# Antibody Fv variants against small ubiquitin-related modifier 3

Target, small ubiquitin-related modifier 3: MSEEKPKEGVKTENDHINLKVAGQDGSVVQFKIKRHTPLSKLMKAYCERQGLSMRQIRFRFDGQPINETDTPAQLEMEDEDTIDVFQQQTGGVPESSLAGHSF

Starting Fv, numbered sequentially along each chain: VH: EVQLLESGGGLVQPGGSLRLSCAASGFTVSDYLISWVRQAPGKGLEWVSSIGAGEGNTYYADSVKGRFTISRDNSKNTLYLQMNSLRAEDTAVYYCARLYPNDVDDDNFDAVWGQGTTVTVSS VL: QAVLTQPASLSASPGASASLTCTLRSGFNIGYFSIYWYQQKPGSPPQYLLRYKSDSDKQQGSGVPSRFSGSKDASANAGILLISGLQSEDEADYYCMILYRNRAVFGGGTKLTVL

Computed backbone of the complex, before any changes:
């Protein structure tokens, strides 16, 4: 059993953190999220704001893939941490066919 | 209460400059993407510029790029729109608006618009 | 570029329904976007009505009556604002908006007349 921590830091609400989502084009978008919220919600919000398809991009934290059910708490994310976005090209899908636009 | 209040509008000659302000209360401006939207007399809404949460990436409509600069002073919880090389076509009511949800857990998002400030570009 | 097109005007009788369309330019798929709707009365700023992406992903603005609702017509690549039980205070300009690459894209607006 670990020693009791000082009570001063105990909160009655879930903590929010700010996470940055960095694209390969150098863009950065910041979102607020609770530490126990599935990161799939943030990934979906990012795709919606950018007009991108979830099928054709991947999200990584510290070089590791983020799974749909992962939470900031589970990945030990801290405020102002960065999630990296990579375009995943397979099977010859044109980059321009991603998200909410087509040629 | 969440509010946005624009100021700094006025009459200016073509080629002149003007700086608009947008003071926010009830929320922290650096937590959100905040936009300037304008409406020329009798016309529709036109997005002009936005500044993002956190690091504050900026975005501009093609019609104003190179002439307008959006900025933010977090210590005053205020945004600015510096408008240079003004043209008659820039005549409009300028609104400051919070149009984007930024908290992925917020199911009760409500957009916030300021009252607007009027810019008139005329000789 | 993403472009939203709305009819310039629409008239309907009190008590009837009005269906306001917001068509996204060919080359983009409306199904991937949340459609935001705003009401604007003369001399006032726009006011948020609702957001619609799908029946399971939508949100009504605070205090907005349930007679305002959103939907989409995929075959027309369009968002739809339905106003049922029209009242005289519903006479206003209505704008649709989408978010694309951190930019707000507005439609041209529809003037709804209730007569």
């Amino acid at each position: 059993m670990s020693e009791e921590k000082p009570k001063e830091g105990v909160k009655t609400e879930n903590d929010h953190i700010n996470l940055k989502v960095a694209g390969q084009d150098g863009s950065v978008v910041q979102f607020k999220i609770k530490r126990h919220t599935p990161l799939s919600k943030l990934m979906k919000a990012y795709c919606e704001r950018q007009g991108l398809s979830m099928r054709q991009i991947r999200f990584r934290f510290d070089g590791q893939p983020i799974n749909e059910t992962d939470t900031p708490a589970q990945l030990e994310m801290e405020d102002e941490d960065t999630i990296d976005v990579f375009q995943q090209q397979t099977g010859g899908v044109p980059e321009s066919s991603l998200a909410g636009h087509s040629f | 209460e969440v509010q946005l209040l624009e100021s700094g509008g006025g009459l200016v000659q073509p080629g002149g400059s003007l700086r608009l302000s947008c003071a926010a209360s009830g929320f922290t401006v650096s937590d959100y993407l905040i936009s300037w939207v304008r409406q020329a007399p009798g016309k529709g809404l036109e997005w002009v510029s936005s500044i993002g949460a956190g690091e504050g990436n900026t975005y501009y409509a093609d019609s104003v790029k190179g002439r307008f600069t959006i900025s933010r002073d977090n210590s005053k919880n205020t945004l600015y729109l510096q408008m240079n090389s003004l043209r008659a076509e820039d005549t409009a009511v300028y609104y400051c608006a919070r149009l984007y949800p930024n908290d992925v857990d917020d199911d009760n998002f409500d957009a916030v618009w300021g009252q607007g400030t009027t810019v008139t570009v005329s000789s | 570029q993403a472009v939203l097109t709305q009819p310039a005007s629409l008239s309907a009788s009190p008590g009837a329904s009005a269906s306001l369309t917001c068509t996204l330019r060919s080359g983009f798929n409306i199904g991937y976007f949340s459609i935001y709707w705003y009401q604007q009365k003369p001399g006032s700023p726009p006011q948020y009505l609702l957001r619609y992406k799908s029946d399971s992903d939508k949100q009504q603005g605070s205090g907005v009556p349930s007679r305002f609702s959103g939907s989409k017509d995929a075959s027309a690549n369009a968002g739809i604002l339905l106003i049922s039980g029209l009242q005289s205070e519903d006479e206003a300009d209505y704008y649709c908006m989408i978010l694309y690459r951190n930019r707000a894209v507005f439609g041209g607006g529809t003037k709804l007349t209730v007569l």

All structures and outcomes here are computed predictions, not laboratory measurements.

## 1. VL Asn29

The first candidate changes VL asparagine 29 to leucine, where the asparagine shares a backbone hydrogen bond with target Gly100. Computed binding holds level, and the start remains the running best. Leucine makes no lasting contact, so this bond appears dispensable.

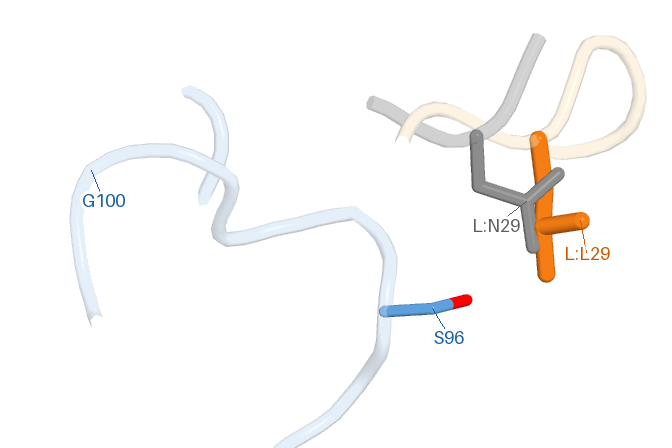
VL asparagine 29 (gray) to leucine (orange), with target Ser96 and Gly100 in blue. Dashes in these pictures mark polar contacts in a single prediction; the text counts only contacts that most of the models share.

## 2. VL Tyr32

The edit is VL tyrosine 32 to isoleucine, in CDR-L1. The tyrosine rests against target Gly100. The predicted effect is positive, and this candidate becomes the running best. Isoleucine lies against target Leu52 instead, probably a better hydrophobic partner than a glycine near the chain's end.

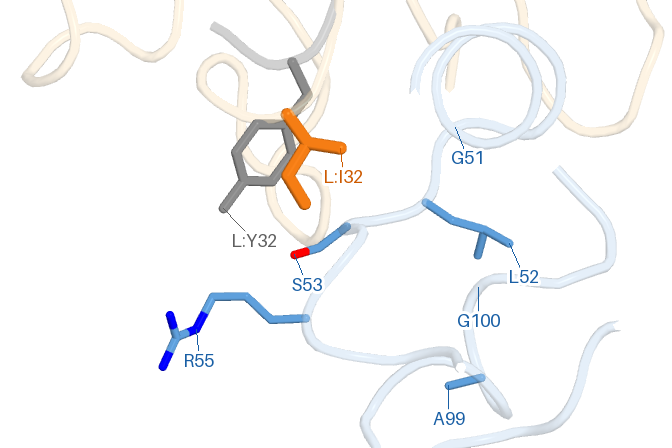
VL tyrosine 32 to isoleucine, with target residues including Leu52 and Gly100.

## 3. VL Arg101

Changing VL arginine 101 to asparagine alters a CDR-L3 residue whose backbone hydrogen-bonds to that of target Gln50. The predicted effect is neutral, and the edit is set aside. Asparagine bonds with the backbones of target Arg49 and Gln50, main-chain contacts that likely need no particular side chain.

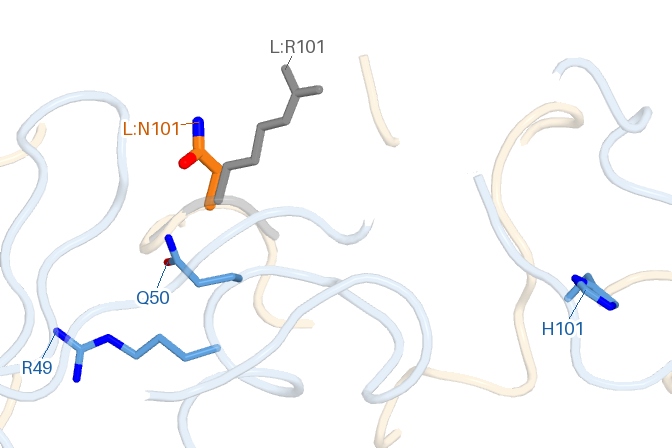
VL arginine 101 to asparagine, with target Arg49, Gln50 and His101.

## 4. VH Asp31 and Asp107

This candidate pairs VH aspartate 31 to glycine with VH aspartate 107 to asparagine. The first aspartate lies against target Lys32 in a salt bridge, while the second grazes target Lys41. Computed binding stays about the same, and neither edit is kept. Neither replacement has a steady target contact, and VH Asp103 loses its hydrogen bond to target His16, suggesting that these interactions add little.

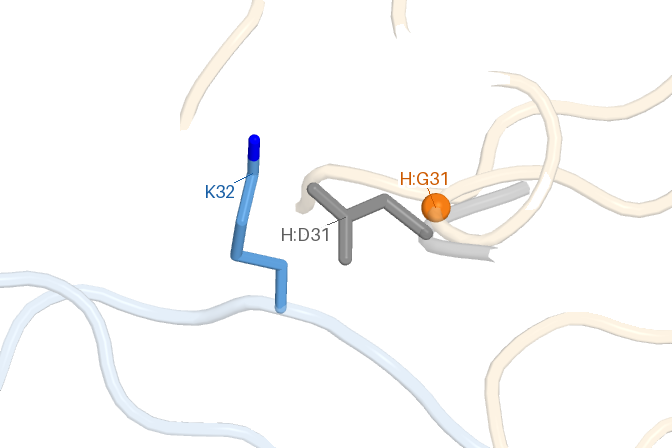
VH aspartate 31 to glycine, with target Lys32.

## 5. VH Glu55

In CDR-H2, VH glutamate 55 to glycine removes a side chain that packs against target Lys20 and pairs with its charge. The predicted effect is negligible, so the running best stands. Glycine only brushes target Gln30, and the bond from VH Asp103 to target His16 again disappears. The salt bridge may barely repay the cost of shedding water.

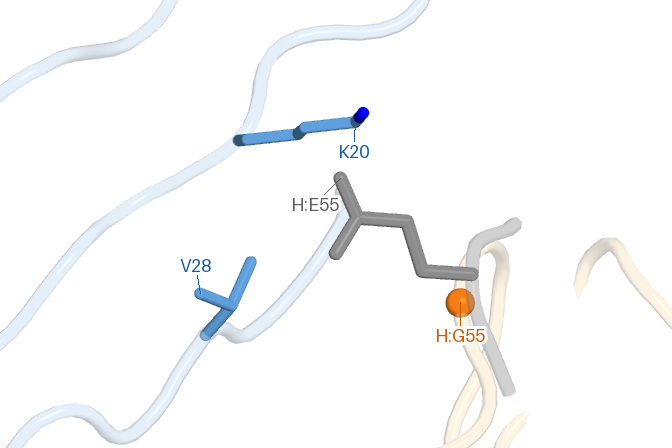
VH glutamate 55 to glycine, with target Lys20 and Val28.

## 6. VH Asp105

The edit is VH aspartate 105 to glutamine, in CDR-H3. The aspartate sits against target Lys34 and Thr37, hydrogen-bonding to the lysine's backbone and to the threonine. Computed binding goes down, and aspartate stays. Glutamine keeps these contacts except the backbone bond. Elsewhere, VH Asp31 and Ala53 lose packing against target Lys32 and Gln30 respectively, while VL Tyr100 gains it against target Gly51. A short, charged side chain probably fits this lysine-flanked site better than a longer amide.

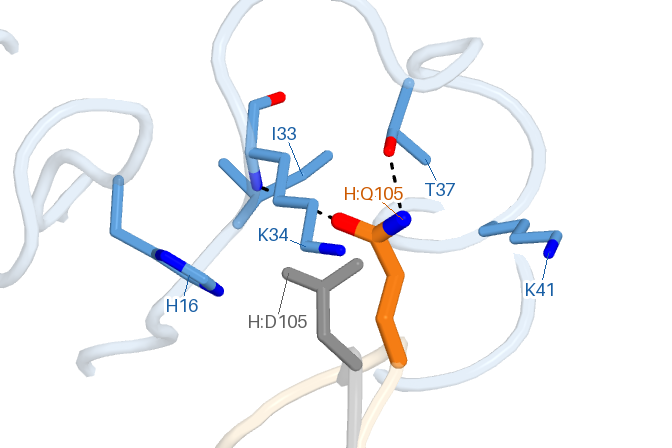
VH aspartate 105 to glutamine, with target residues including Lys34, Thr37 and Lys41.

## 7. VL Ser34

VL serine 34 to glycine replaces a residue that hydrogen-bonds to target Glu48. Computed binding goes up, giving a new running best. Glycine hardly contacts the glutamate, but VL Arg51, in the framework, now forms a salt bridge with it. Removing the serine side chain may make room for this charged pairing.

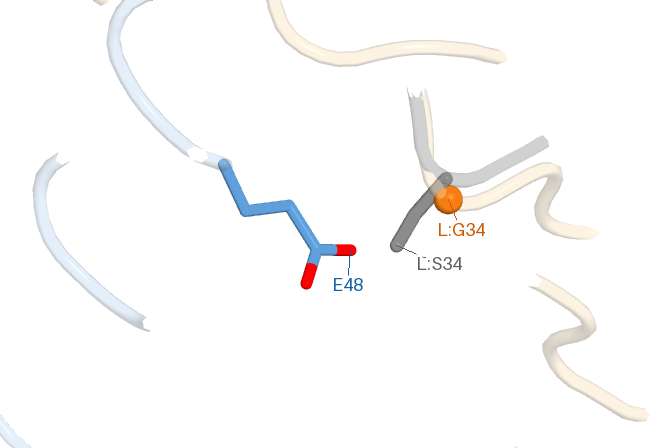
VL serine 34 to glycine, with target Glu48.

## 8. VL Arg101

Next comes VL arginine 101 to threonine. In the running best, the arginine makes backbone hydrogen bonds with target Arg49 and Gln50. The predicted effect is neutral, and arginine stays. Threonine retains only the Gln50 bond, while VH Tyr100 gains a hydrogen bond to the target Ala45 backbone and packing against target Glu48, possibly in compensation.

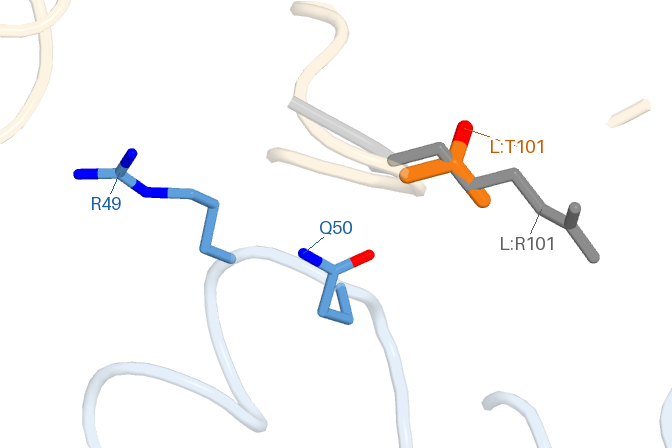
VL arginine 101 to threonine, with target Arg49 and Gln50.

## 9. VL Leu99

This candidate changes VL leucine 99 to arginine, where the leucine leans on Glu48 and Arg49 of the target helix. The predicted effect is negative, and the edit is dropped. The new arginine still contacts target Arg49, but the neighboring positive charges probably repel. Hydrogen bonds from VH Asn102 to target Gln30 and from VL Arg101 to target Arg49 are lost, although the VH Pro101 backbone gains one to that target arginine.

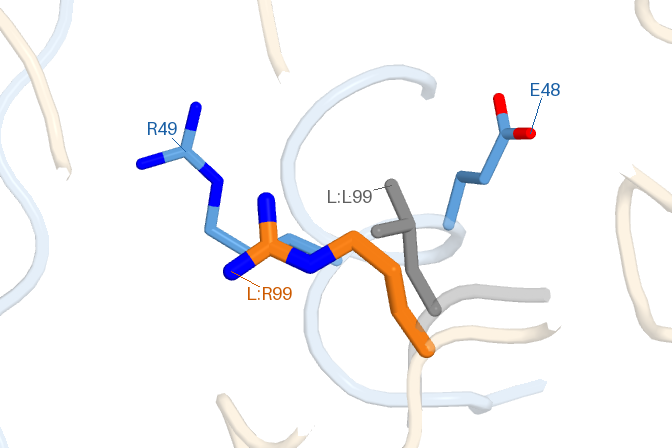
VL leucine 99 to arginine, with target Glu48 and Arg49.

## 10. VH Leu33 and VL Arg101

Two edits come together: VH leucine 33 to aspartate and VL arginine 101 to asparagine. The leucine touches target Arg49, and the VL arginine bonds to the backbones of target Arg49 and Gln50. Computed binding goes up, and both edits enter the running best. Aspartate forms a salt bridge with target Arg49, while asparagine preserves the backbone bonds. The VH Pro101 backbone also gains a hydrogen bond to target Arg49, and VH Asp105 a salt bridge to target Lys41. The aspartate's complementary charge is the likelier cause, since the VL edit alone is neutral in candidate 3.

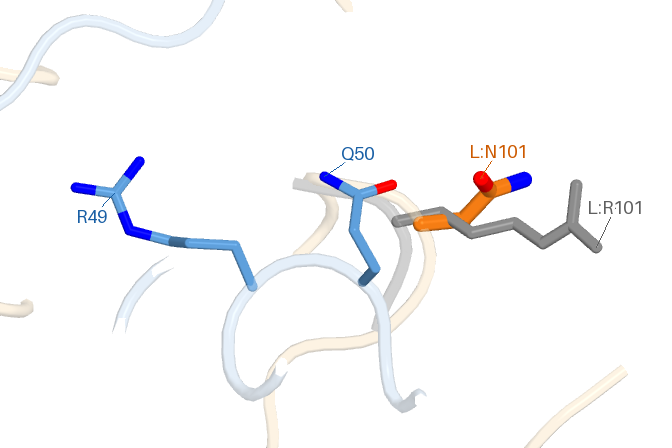
VL arginine 101 to asparagine, with target Arg49 and Gln50.

## 11. VL Asn101

VL asparagine 101 to arginine reverses one of those edits, at a residue bonded to the backbones of target Arg49 and Gln50. Computed binding is essentially unchanged, and asparagine stays. Arginine makes the same bonds, which supports crediting VH Asp33 with the preceding gain.

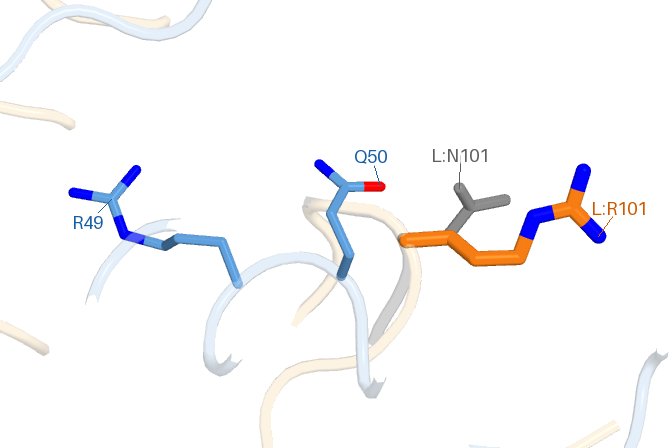
VL asparagine 101 to arginine, with target Arg49 and Gln50.

## 12. VL Ile32

The edit VL isoleucine 32 to serine shrinks the side chain resting on target Leu52. The predicted effect is neutral, and isoleucine is retained. Serine only skims target Leu52 and Ser53, so the gain in candidate 2 may owe more to removing tyrosine than to adding hydrophobic contact.

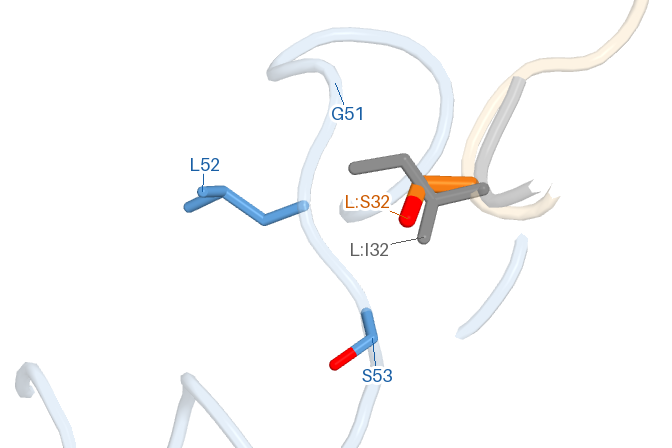
VL isoleucine 32 to serine, with target Gly51, Leu52 and Ser53.

## 13. VL Phe33

VL phenylalanine 33 to aspartate replaces a ring lying against target Gly51. Computed binding holds steady, as does the running best. Aspartate scarcely reaches the glycine, but new contacts may offset this: the VH Val104 backbone hydrogen-bonds to target Lys41, and VL Ile32 meets target Ser53.

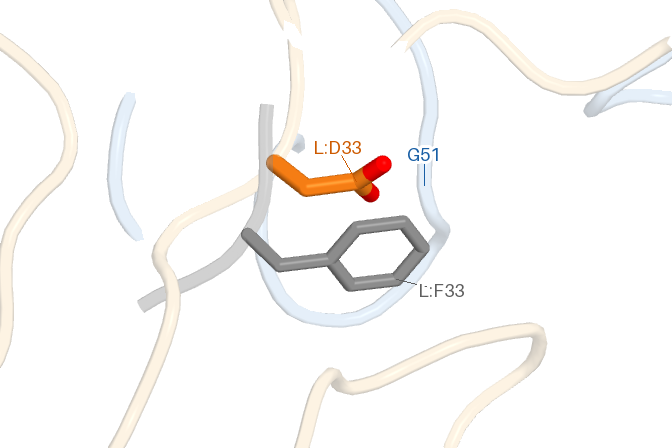
VL phenylalanine 33 to aspartate, with target Gly51.

## 14. VH Asp31 and Pro101

This candidate combines VH aspartate 31 to alanine and VH proline 101 to methionine. The aspartate forms a salt bridge with target Lys32, and the proline backbone hydrogen-bonds to target Arg49. With little change in computed binding, neither edit is kept. Alanine loses the bridge, which again seems dispensable, and methionine keeps the backbone bond. Target Lys41 switches its salt bridge from VH Asp105 to VH Asp107, and VL Asn102 gains packing against target Arg49.

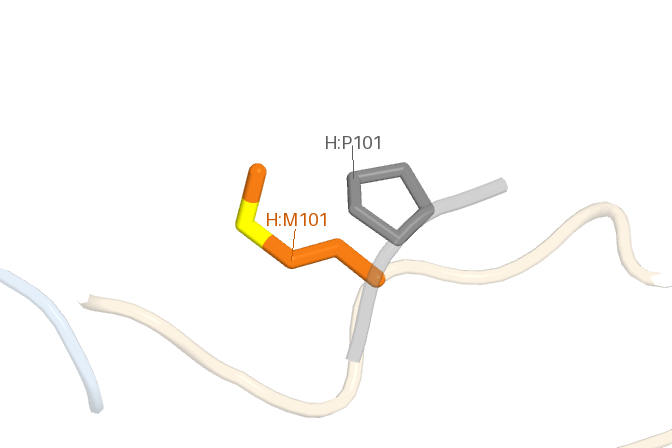
VH proline 101 to methionine, with the old binder overlaid on the new pose and no target residue near enough to draw.

## 15. VL Tyr100

VL tyrosine 100 to glutamate alters a residue in glancing contact with target Arg49, Gln50 and Gly51. The predicted effect is neutral, and tyrosine stays. Glutamate touches the same residues just as lightly, probably too loosely for its charge to help.

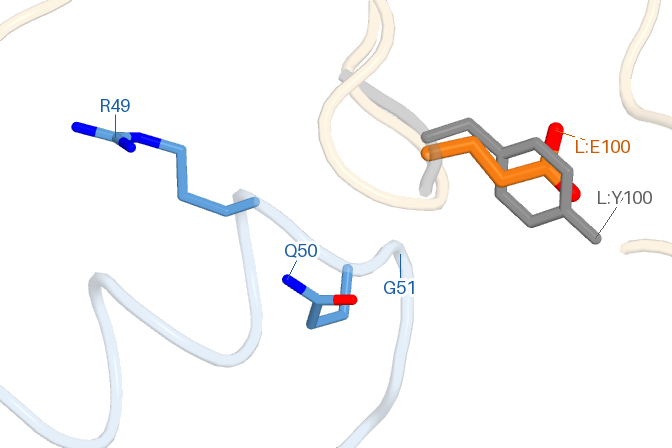
VL tyrosine 100 to glutamate, with target Arg49, Gln50 and Gly51.

## 16. VH Glu55 and VL Asn102

The edits are VH glutamate 55 to tyrosine and VL asparagine 102 to phenylalanine. The glutamate contacts target Lys20 and Val28, forming a salt bridge with the lysine. The asparagine hydrogen-bonds to target Gln50 and the target Arg49 backbone. Computed binding barely moves, and neither edit is carried forward. Tyrosine keeps only the valine contact. Phenylalanine retains the backbone bond and trades the other for packing against target Val29, Tyr46, Arg49 and Gln50, while VL Leu99 gains contact with target Glu48. Gains and losses may cancel, but neither edit is tested alone.

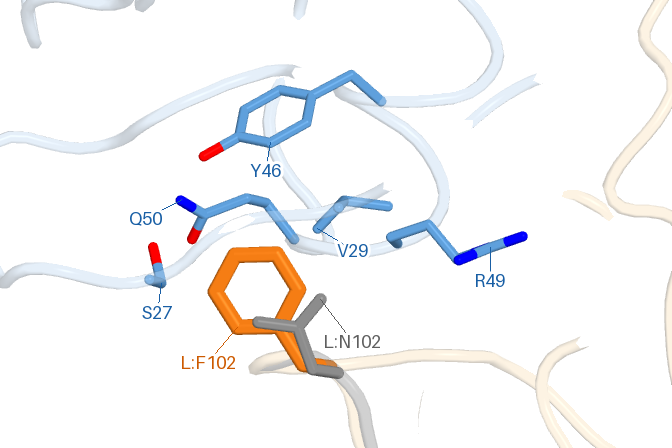
VL asparagine 102 to phenylalanine, with target Ser27, Val29, Tyr46, Arg49 and Gln50.

## 17. VH Gly54

VH glycine 54 to histidine adds a side chain where the binder just brushes target Gln30. The predicted effect is neutral, and the running best stands. Histidine settles against the glutamine, a contact that apparently adds little.

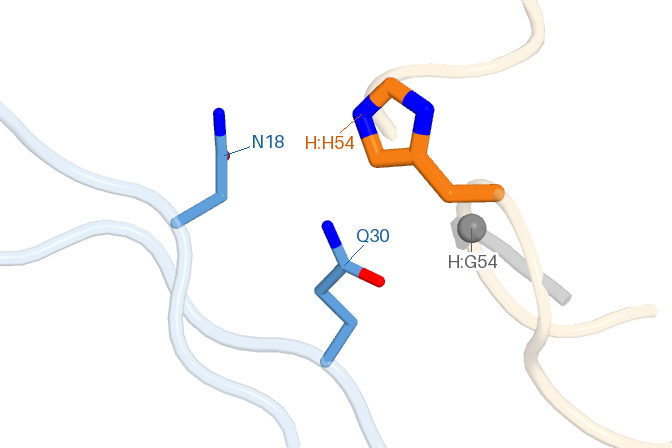
VH glycine 54 to histidine, with target Asn18 and Gln30.

## Overall design and target preferences

Candidate 10 is the best overall, with predicted binding far above the start. It carries VH leucine 33 to aspartate, VL tyrosine 32 to isoleucine, VL serine 34 to glycine and VL arginine 101 to asparagine.

Final Fv: VH: EVQLLESGGGLVQPGGSLRLSCAASGFTVSDYDISWVRQAPGKGLEWVSSIGAGEGNTYYADSVKGRFTISRDNSKNTLYLQMNSLRAEDTAVYYCARLYPNDVDDDNFDAVWGQGTTVTVSS VL: QAVLTQPASLSASPGASASLTCTLRSGFNIGIFGIYWYQQKPGSPPQYLLRYKSDSDKQQGSGVPSRFSGSKDASANAGILLISGLQSEDEADYYCMILYNNRAVFGGGTKLTVL

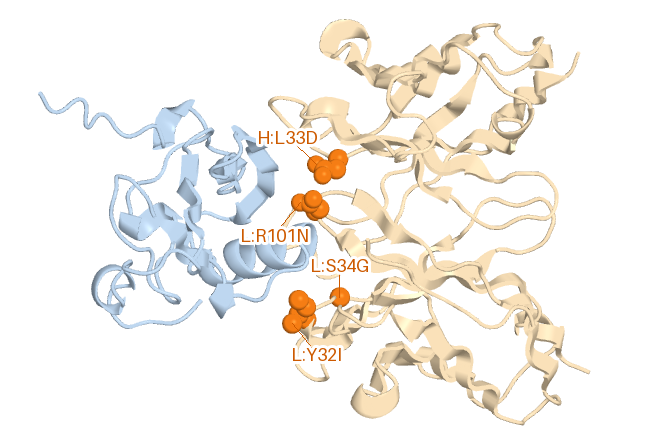
The final complex, with the target pale blue, the binder pale orange and side chains that differ from the start as orange spheres.

The predictions favor complementary charges at the target helix: an acidic VH Asp33 for target Arg49, and a minimal VL Gly34, which seems to let VL Arg51 pair with target Glu48. CDR-H3 holds the neighboring strand, where the short, acidic VH Asp105 is preferred to glutamine beside target Lys34, Thr37 and Lys41. VH Asn102 and Val104 bond to that strand's backbone, and the hydrophobic valine nestles against target Phe31, Ile33, Lys41 and Leu42, though neither position is varied.

At VL 32, isoleucine or serine is favored over the bulkier tyrosine. VL 101 contacts the target through its backbone and accepts arginine, asparagine or threonine, while the salt bridges to target Lys20 and Lys32 appear optional. The predictions argue against placing a positive side chain at VL 99, next to target Arg49, and against disturbing the bond from VH Asp105 to the target Lys34 backbone.